User: The target is large ribosomal subunit protein bL21 from Thermus thermophilus.

Target sequence: MFAIVKTGGKQYRVEPGLKLRVEKLDAEPGATVELPVLLLGGEKTVVGTPVVEGASVVAEVLGHGRGKKILVSKFKAKVQYRRKKGHRQPYTELLIKEIRG

Starting antibody Fv, numbered sequentially along each chain: VH: EVQLVESGGGLVQPGGSLRLSCAASGFSFSYYRMNWVRQAPGKGLEWVGEIGNPASGSTTHYAESVKGRFTISRDDSKNSLYLQMNSLKTEDTAVYYCARLFSAGIRFLNPHQQMDPWGQGTTVTVSS VL: DIVMTQTPLSLSVTPGQPASISCKSSQSMDEDFEFLSINWVLQKPGQSPQRLIYEVSRRDSGVPDRFSGSGSGTDFTLKISRVEAEDVGVYYCMQSYGGPTFGQGTKLEIK

Backbone model:
């Protein structure tokens, strides 16, 4: 079984055991989060409108970090923005524990 | 157990400066964004600004009414949040609260992660 | 900035009667689950603010079940099924998704 979840404006295909980098969360390592589910996939597919009611993905916060300096390739609207924003992107790493649904 | 305690308020003349402190306890301060919120006498709540945690670069954001005059900082080794207020105006007269105003678009299952504690406030009076 | 507009700005309620407070955001809060940042804060007389409801409808620890929140899009509501004397104070809706902003507050008094 897999799920499509959305956090920080991005969608992710997840399944138990996956390590996932998402937009930075204000959380201590070991915290447990519940992500809303857009789609459950498996033997039958359940599509949310926009979320699948009663479904969630449980994940553990493993820690936080900053990625490489790749903001030059991260297009926002203008080339000028890319050059002015040369810094590492903060992220939170999650361990996907289970899909509830 | 989770506490935020503000201090440093007082009477100051227009154009003066004042530094507020907020001591945090009962949670791992360095993982959280922190906020200042103020309330003028007889008025509602007004957000002043925020500071992100060190892992996100301690980035600050301010309300337009204070931008350029106020500076938020933090010392995570002392579990402390600060507000440096310069060029004070009579309109800055208020009770100032420090607060953890949580914004994630995600539900945390841990009780203390779900808390949004507020301090008891410290009073700043800007008057001739 | 997202503007939060509350109505009414004051309520005078007989004990045991219901109360309802409306909060309207200047933009839809649905696109990126921004509604999960919708909170209700209560400031009792002489006290600091404290969160009452978070994520639109979830009560904080110790909040009686006569308080309920609901809403989506631009429209959010706090309801008190039976007002008690301890409920007096100023209620603020707020969003904390992008630069926290508060509604104007609704003063609840006992008639």

Reply: All structures and binding outcomes here are computational predictions, and none has been measured.

User: What does the first step, heavy Y31I in CDR-H1, do?

Reply: Predicted affinity decreases, so the starting design remains the parent. The tyrosine lies against target A27, E28, P29 and H64. Isoleucine cannot be placed reliably, so the value of the lost ring is only an inference.

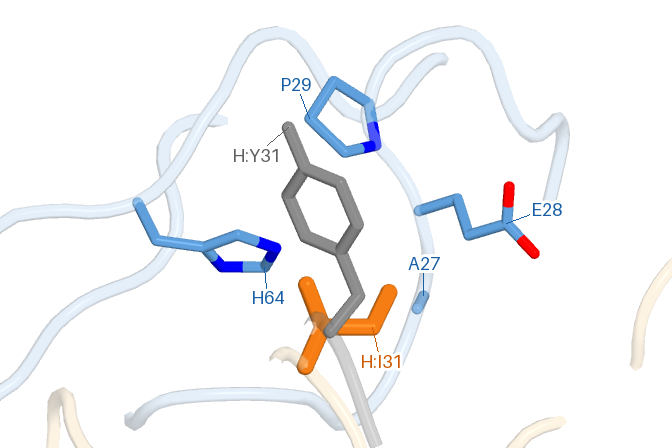
Heavy Y31I, with the old side chain gray, the new one orange, and target A27, E28, P29 and H64 blue. The close-ups each come from a single predicted structure, whose polar contacts are dashed; the text goes by what most predictions agree on, which may be fewer bonds.

User: What about heavy I106F in CDR-H3?

Reply: Predicted affinity increases greatly, and this becomes the parent. Isoleucine contacts target L25 and V33; phenylalanine keeps both and adds A27. The larger ring probably fills this hydrophobic patch better, outweighing a hydrogen bond lost by heavy N110.

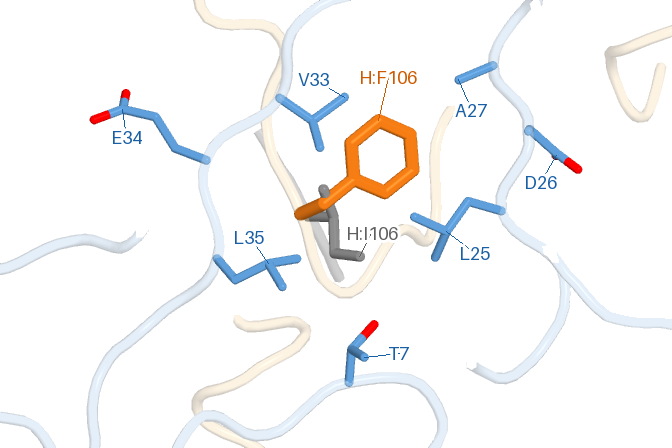
Heavy I106F near target L25, A27 and V33.

User: And light F33G in CDR-L1?

Reply: The modelled interaction gets stronger, and the replacement is carried forward. Phenylalanine rests on target P50, whereas glycine only skims that area. Direct contacts do not explain the gain, though a more flexible loop might settle more comfortably.

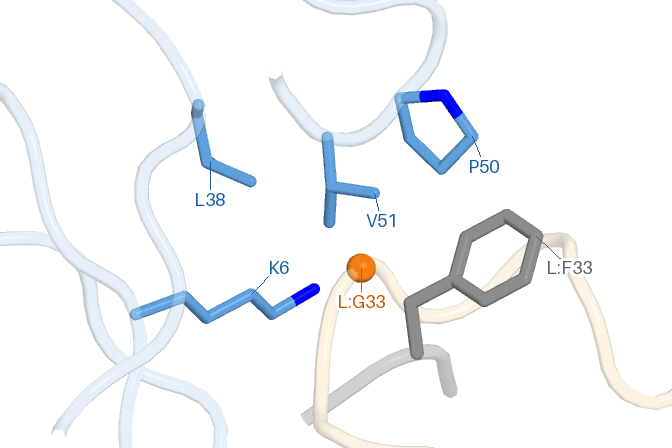
Light F33G with target K6, L38, P50 and V51.

User: How does heavy S28H in CDR-H1 fare?

Reply: It ranks about level with the parent and is not kept. Serine and histidine both sit against target E28, so the larger side chain finds no new partner.

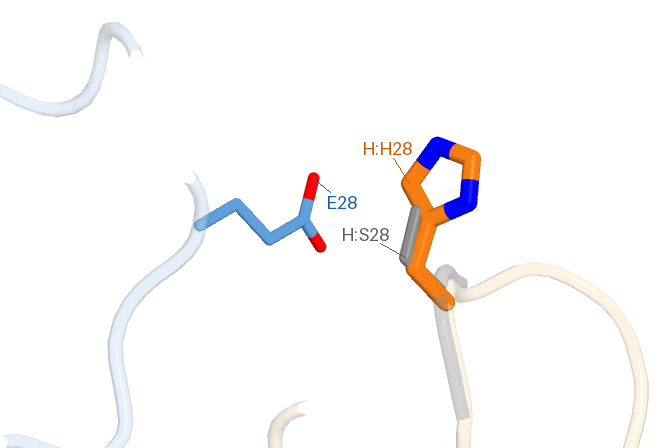
Heavy S28H beside target E28.

User: What happens with heavy A55L in CDR-H2?

Reply: Predicted affinity is essentially unchanged, and the parent stays. Both residues contact target K24 and form a backbone hydrogen bond with R66. Leucine also lies against target H64, G65 and R66, without evident benefit.

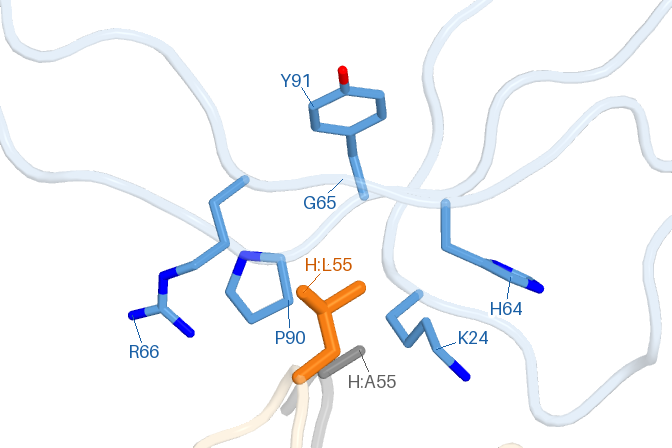
Heavy A55L among target K24, H64, G65 and R66.

User: Suppose the step is heavy Y31L/light E34N, in CDR-H1 and CDR-L1?

Reply: The pair ranks far lower and is dropped. Leucine gains a backbone hydrogen bond to target K24 but keeps only E28 of the tyrosine's partners. Light E34 contacts target K6 and T7 and hydrogen-bonds to the backbone of G8 and G9, all of which the shorter, neutral asparagine loses. Either replacement could be responsible.

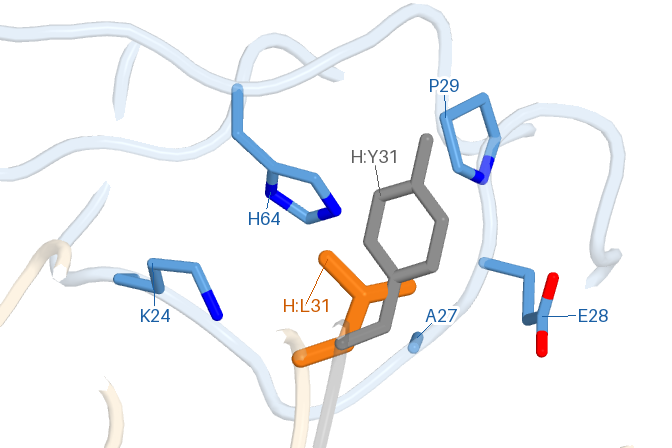
Heavy Y31L with target K24, A27, E28, P29 and H64.

User: What does heavy Y31H do by itself?

Reply: Predicted affinity is lower, so tyrosine stays. Histidine retains target E28 and P29 but misses A27 and H64. Together with the isoleucine and leucine results, this suggests that spanning the patch takes a large aromatic side chain.

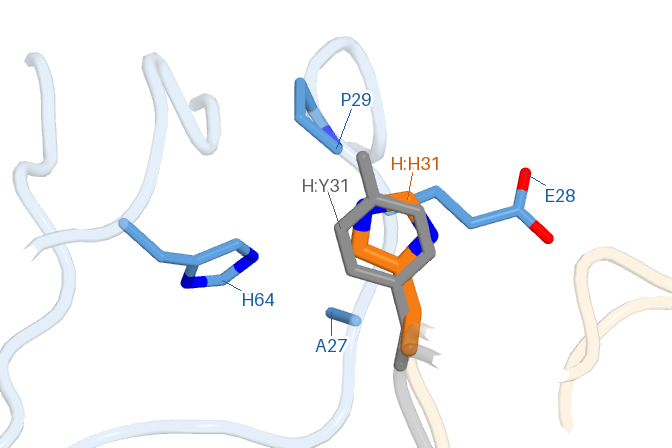
Heavy Y31H with target A27, E28, P29 and H64.

User: How about heavy S58G/light E34I, in CDR-H2 and CDR-L1?

Reply: The modelled interaction gets weaker, and neither is kept. Heavy position 58 has no consistent target contact in either form. Light I34 still touches target K6, but its hydrocarbon side chain cannot reproduce glutamate's hydrogen bonds to the G8 and G9 backbone. That is the likelier cause, although this step does not isolate it.

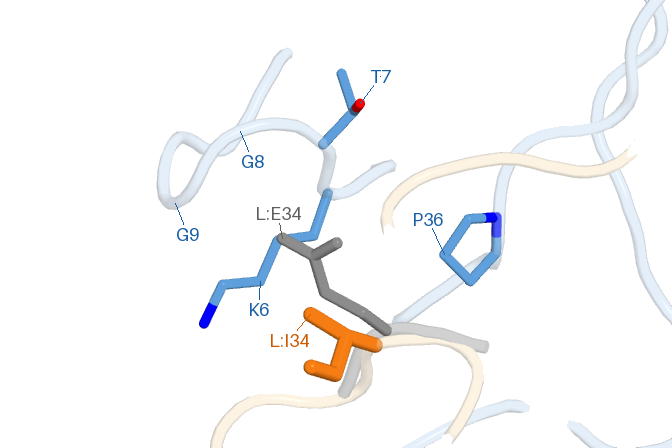
Light E34I near target K6, T7, G8 and G9.

User: And heavy R33Y in CDR-H1?

Reply: Predicted affinity decreases sharply, so the parent stands. Arginine forms a salt bridge and a backbone hydrogen bond with target D26, and tyrosine keeps only the latter. Heavy N53 also loses its bond to that aspartate. The cost may come from removing a positive charge near an acidic residue, or from accommodating the ring.

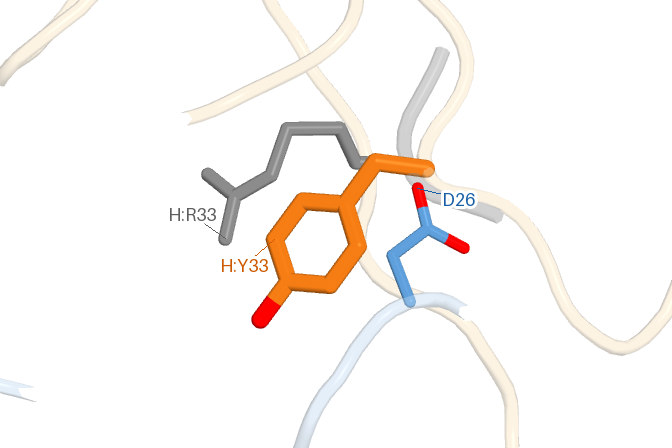
Heavy R33Y beside target D26.

User: What follows from heavy F106V?

Reply: The modelled interaction gets much weaker, and phenylalanine is retained. Its ring covers target L25, D26, A27 and V33, while valine merely grazes L25. As with isoleucine, a smaller branched side chain seems to leave this patch underfilled.

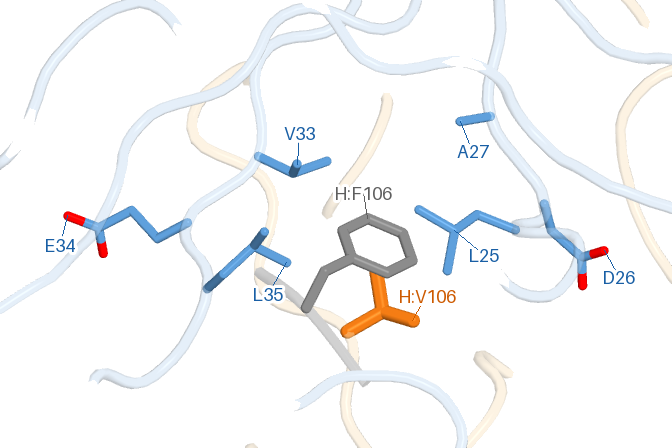
Heavy F106V with target L25, D26, A27 and V33.

User: What about heavy Y32E in CDR-H1?

Reply: It ranks lower and is set aside. Tyrosine lies against target D26 and E28 and hydrogen-bonds to E28, whereas glutamate hardly reaches D26. A negative charge is probably unwelcome beside these acidic residues.

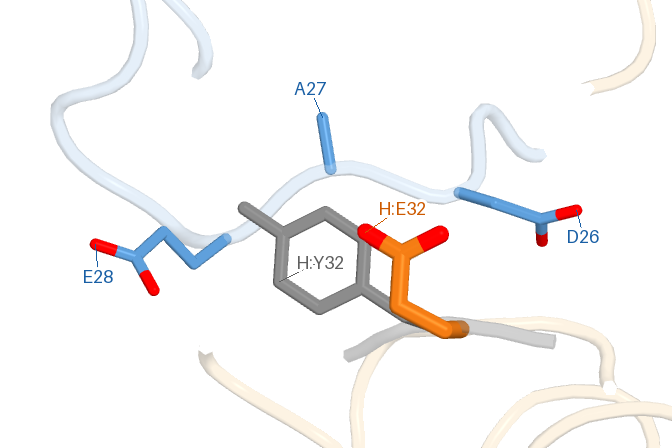
Heavy Y32E near target D26, A27 and E28.

User: How does light F35S in CDR-L1 compare?

Reply: Predicted affinity is lower, leaving the parent in place. Phenylalanine rests against target E34, L35 and P36, while serine only brushes P50. A small polar side chain presumably cannot replace that largely nonpolar contact.

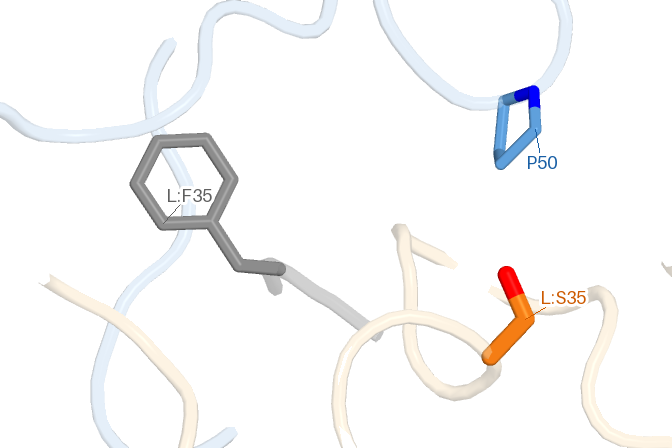
Light F35S near target P50, with the old binder laid onto the new pose.

User: What does heavy R33K/Q113L, in CDR-H1 and CDR-H3, give?

Reply: Predicted affinity increases slightly, making this the parent. Lysine keeps the positive charge but loses arginine's bonds to target D26. Leucine meets target E28 and A31, where glutamine has no stable contact. The new packing may offset the lost salt bridge, but neither replacement can be credited alone.

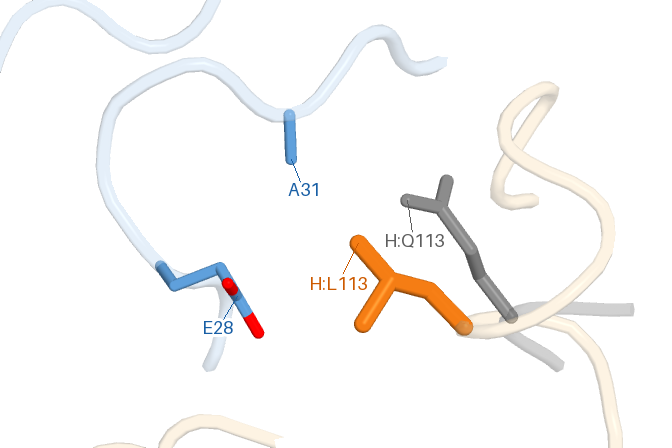
Heavy Q113L with target E28 and A31.

User: And heavy P54K in CDR-H2?

Reply: The modelled interaction is about as strong as before, so proline stays. It has no lasting target contact, while lysine adds a backbone hydrogen bond to target R66. Heavy Y32 meanwhile loses its bond to target E28, perhaps cancelling the gain.

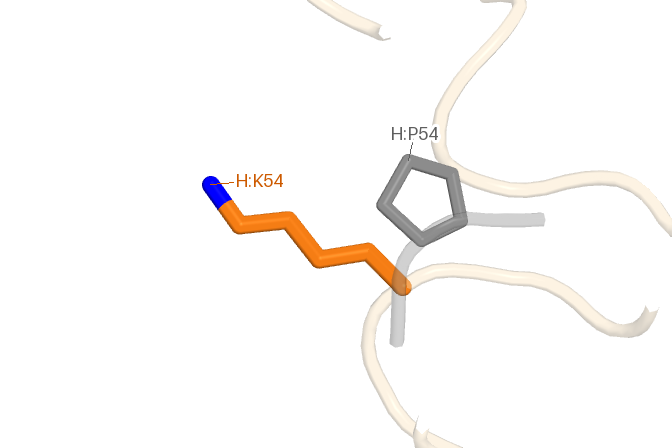
Heavy P54K, with no target residue close enough to draw.

User: What if heavy A55L/light S37A is the step?

Reply: Predicted affinity hardly moves, and neither is adopted. Leucine extends beyond alanine's contact with target K24 to H64, R66 and P90. Light position 37 has no regular target partner either way. Again, extra contact around target R66 brings no clear reward.

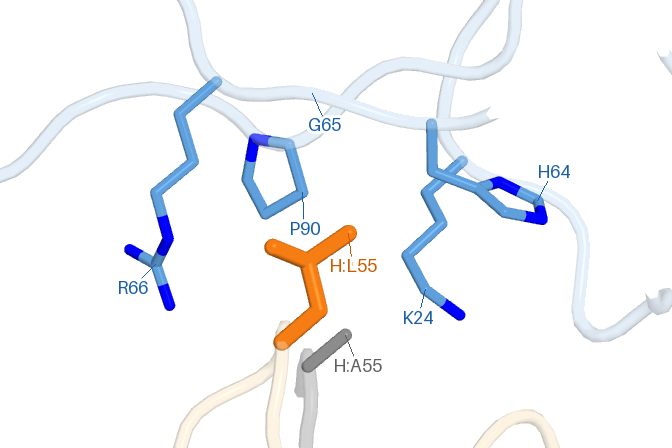
Heavy A55L among target K24, H64, R66 and P90.

User: How about heavy F108V/light D32W, in CDR-H3 and CDR-L1?

Reply: The pair ranks about the same, and the parent is unchanged. Phenylalanine contacts target A27, A31 and V33, while valine only grazes T32 and V33. Light position 32 keeps its backbone hydrogen bond to target K6. The contacts do not explain why losing the ring is tolerated.

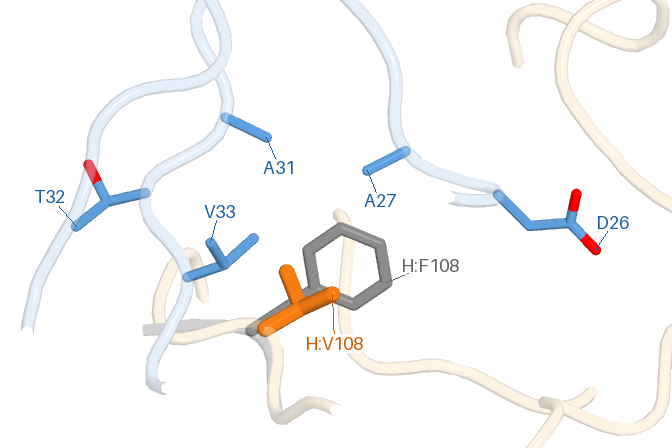
Heavy F108V with target A27, A31, T32 and V33.

User: And heavy F108P/light F35R, in the same loops?

Reply: Predicted affinity is far lower, and both are discarded. In the parent, heavy F108 meets target A27, A31 and V33, and light F35 meets target L35 and P36. The variant has no reliable placement, so any explanation is tentative. Proline might distort the neighbouring backbone, and arginine may suit a nonpolar patch poorly.

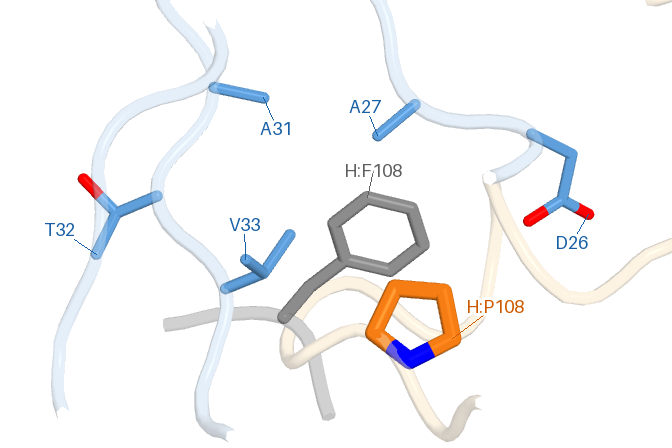
Heavy F108P with target A27, A31, T32 and V33.

User: Which design is best overall?

Reply: The one carrying heavy R33K/I106F/Q113L and light F33G. It ranks far higher than the start, and its interface is predicted with confidence.

Its sequence is: VH: EVQLVESGGGLVQPGGSLRLSCAASGFSFSYYKMNWVRQAPGKGLEWVGEIGNPASGSTTHYAESVKGRFTISRDDSKNSLYLQMNSLKTEDTAVYYCARLFSAGFRFLNPHLQMDPWGQGTTVTVSS VL: DIVMTQTPLSLSVTPGQPASISCKSSQSMDEDGEFLSINWVLQKPGQSPQRLIYEVSRRDSGVPDRFSGSGSGTDFTLKISRVEAEDVGVYYCMQSYGGPTFGQGTKLEIK

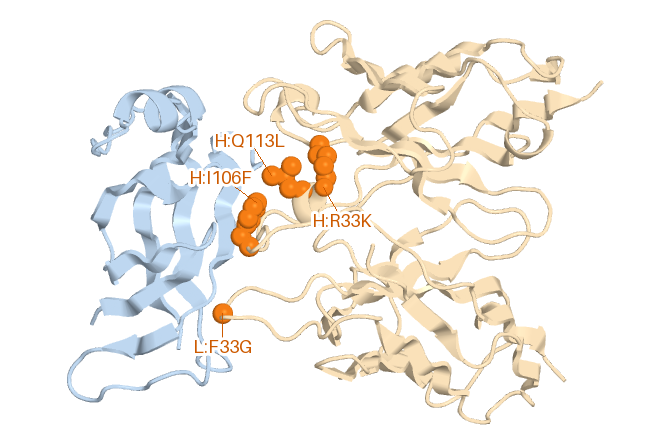
The final complex, with the target pale blue, the binder pale orange and side chains that differ from the start as orange spheres.

User: What does this target want from a binder?

Reply: The predictions favor a large aromatic side chain at heavy 106, against target L25, A27 and V33. Next to it, heavy R107 and L109 pair backbone to backbone with the target strand at E34 and T32, and R107 adds a salt bridge to target E34. These persist from the start but are not tested by replacement.

Along the target's acidic D26 to P29 loop, the predictions favor tyrosines at heavy 31 and 32. They also appear to prefer a positive residue at heavy 33, with lysine seen only alongside heavy L113. On the light chain, they favor glycine at 33, phenylalanine at 35 for target L35 and P36, and probably glutamate at 34 for the target backbone around G9.

They disfavor smaller side chains at heavy 31, heavy 106 and light 35, glutamate at heavy 32, tyrosine at heavy 33, and the heavy F108P/light F35R pair. Added bulk at heavy 28, 54 or 55 leaves predicted affinity about level, even where it makes new contacts.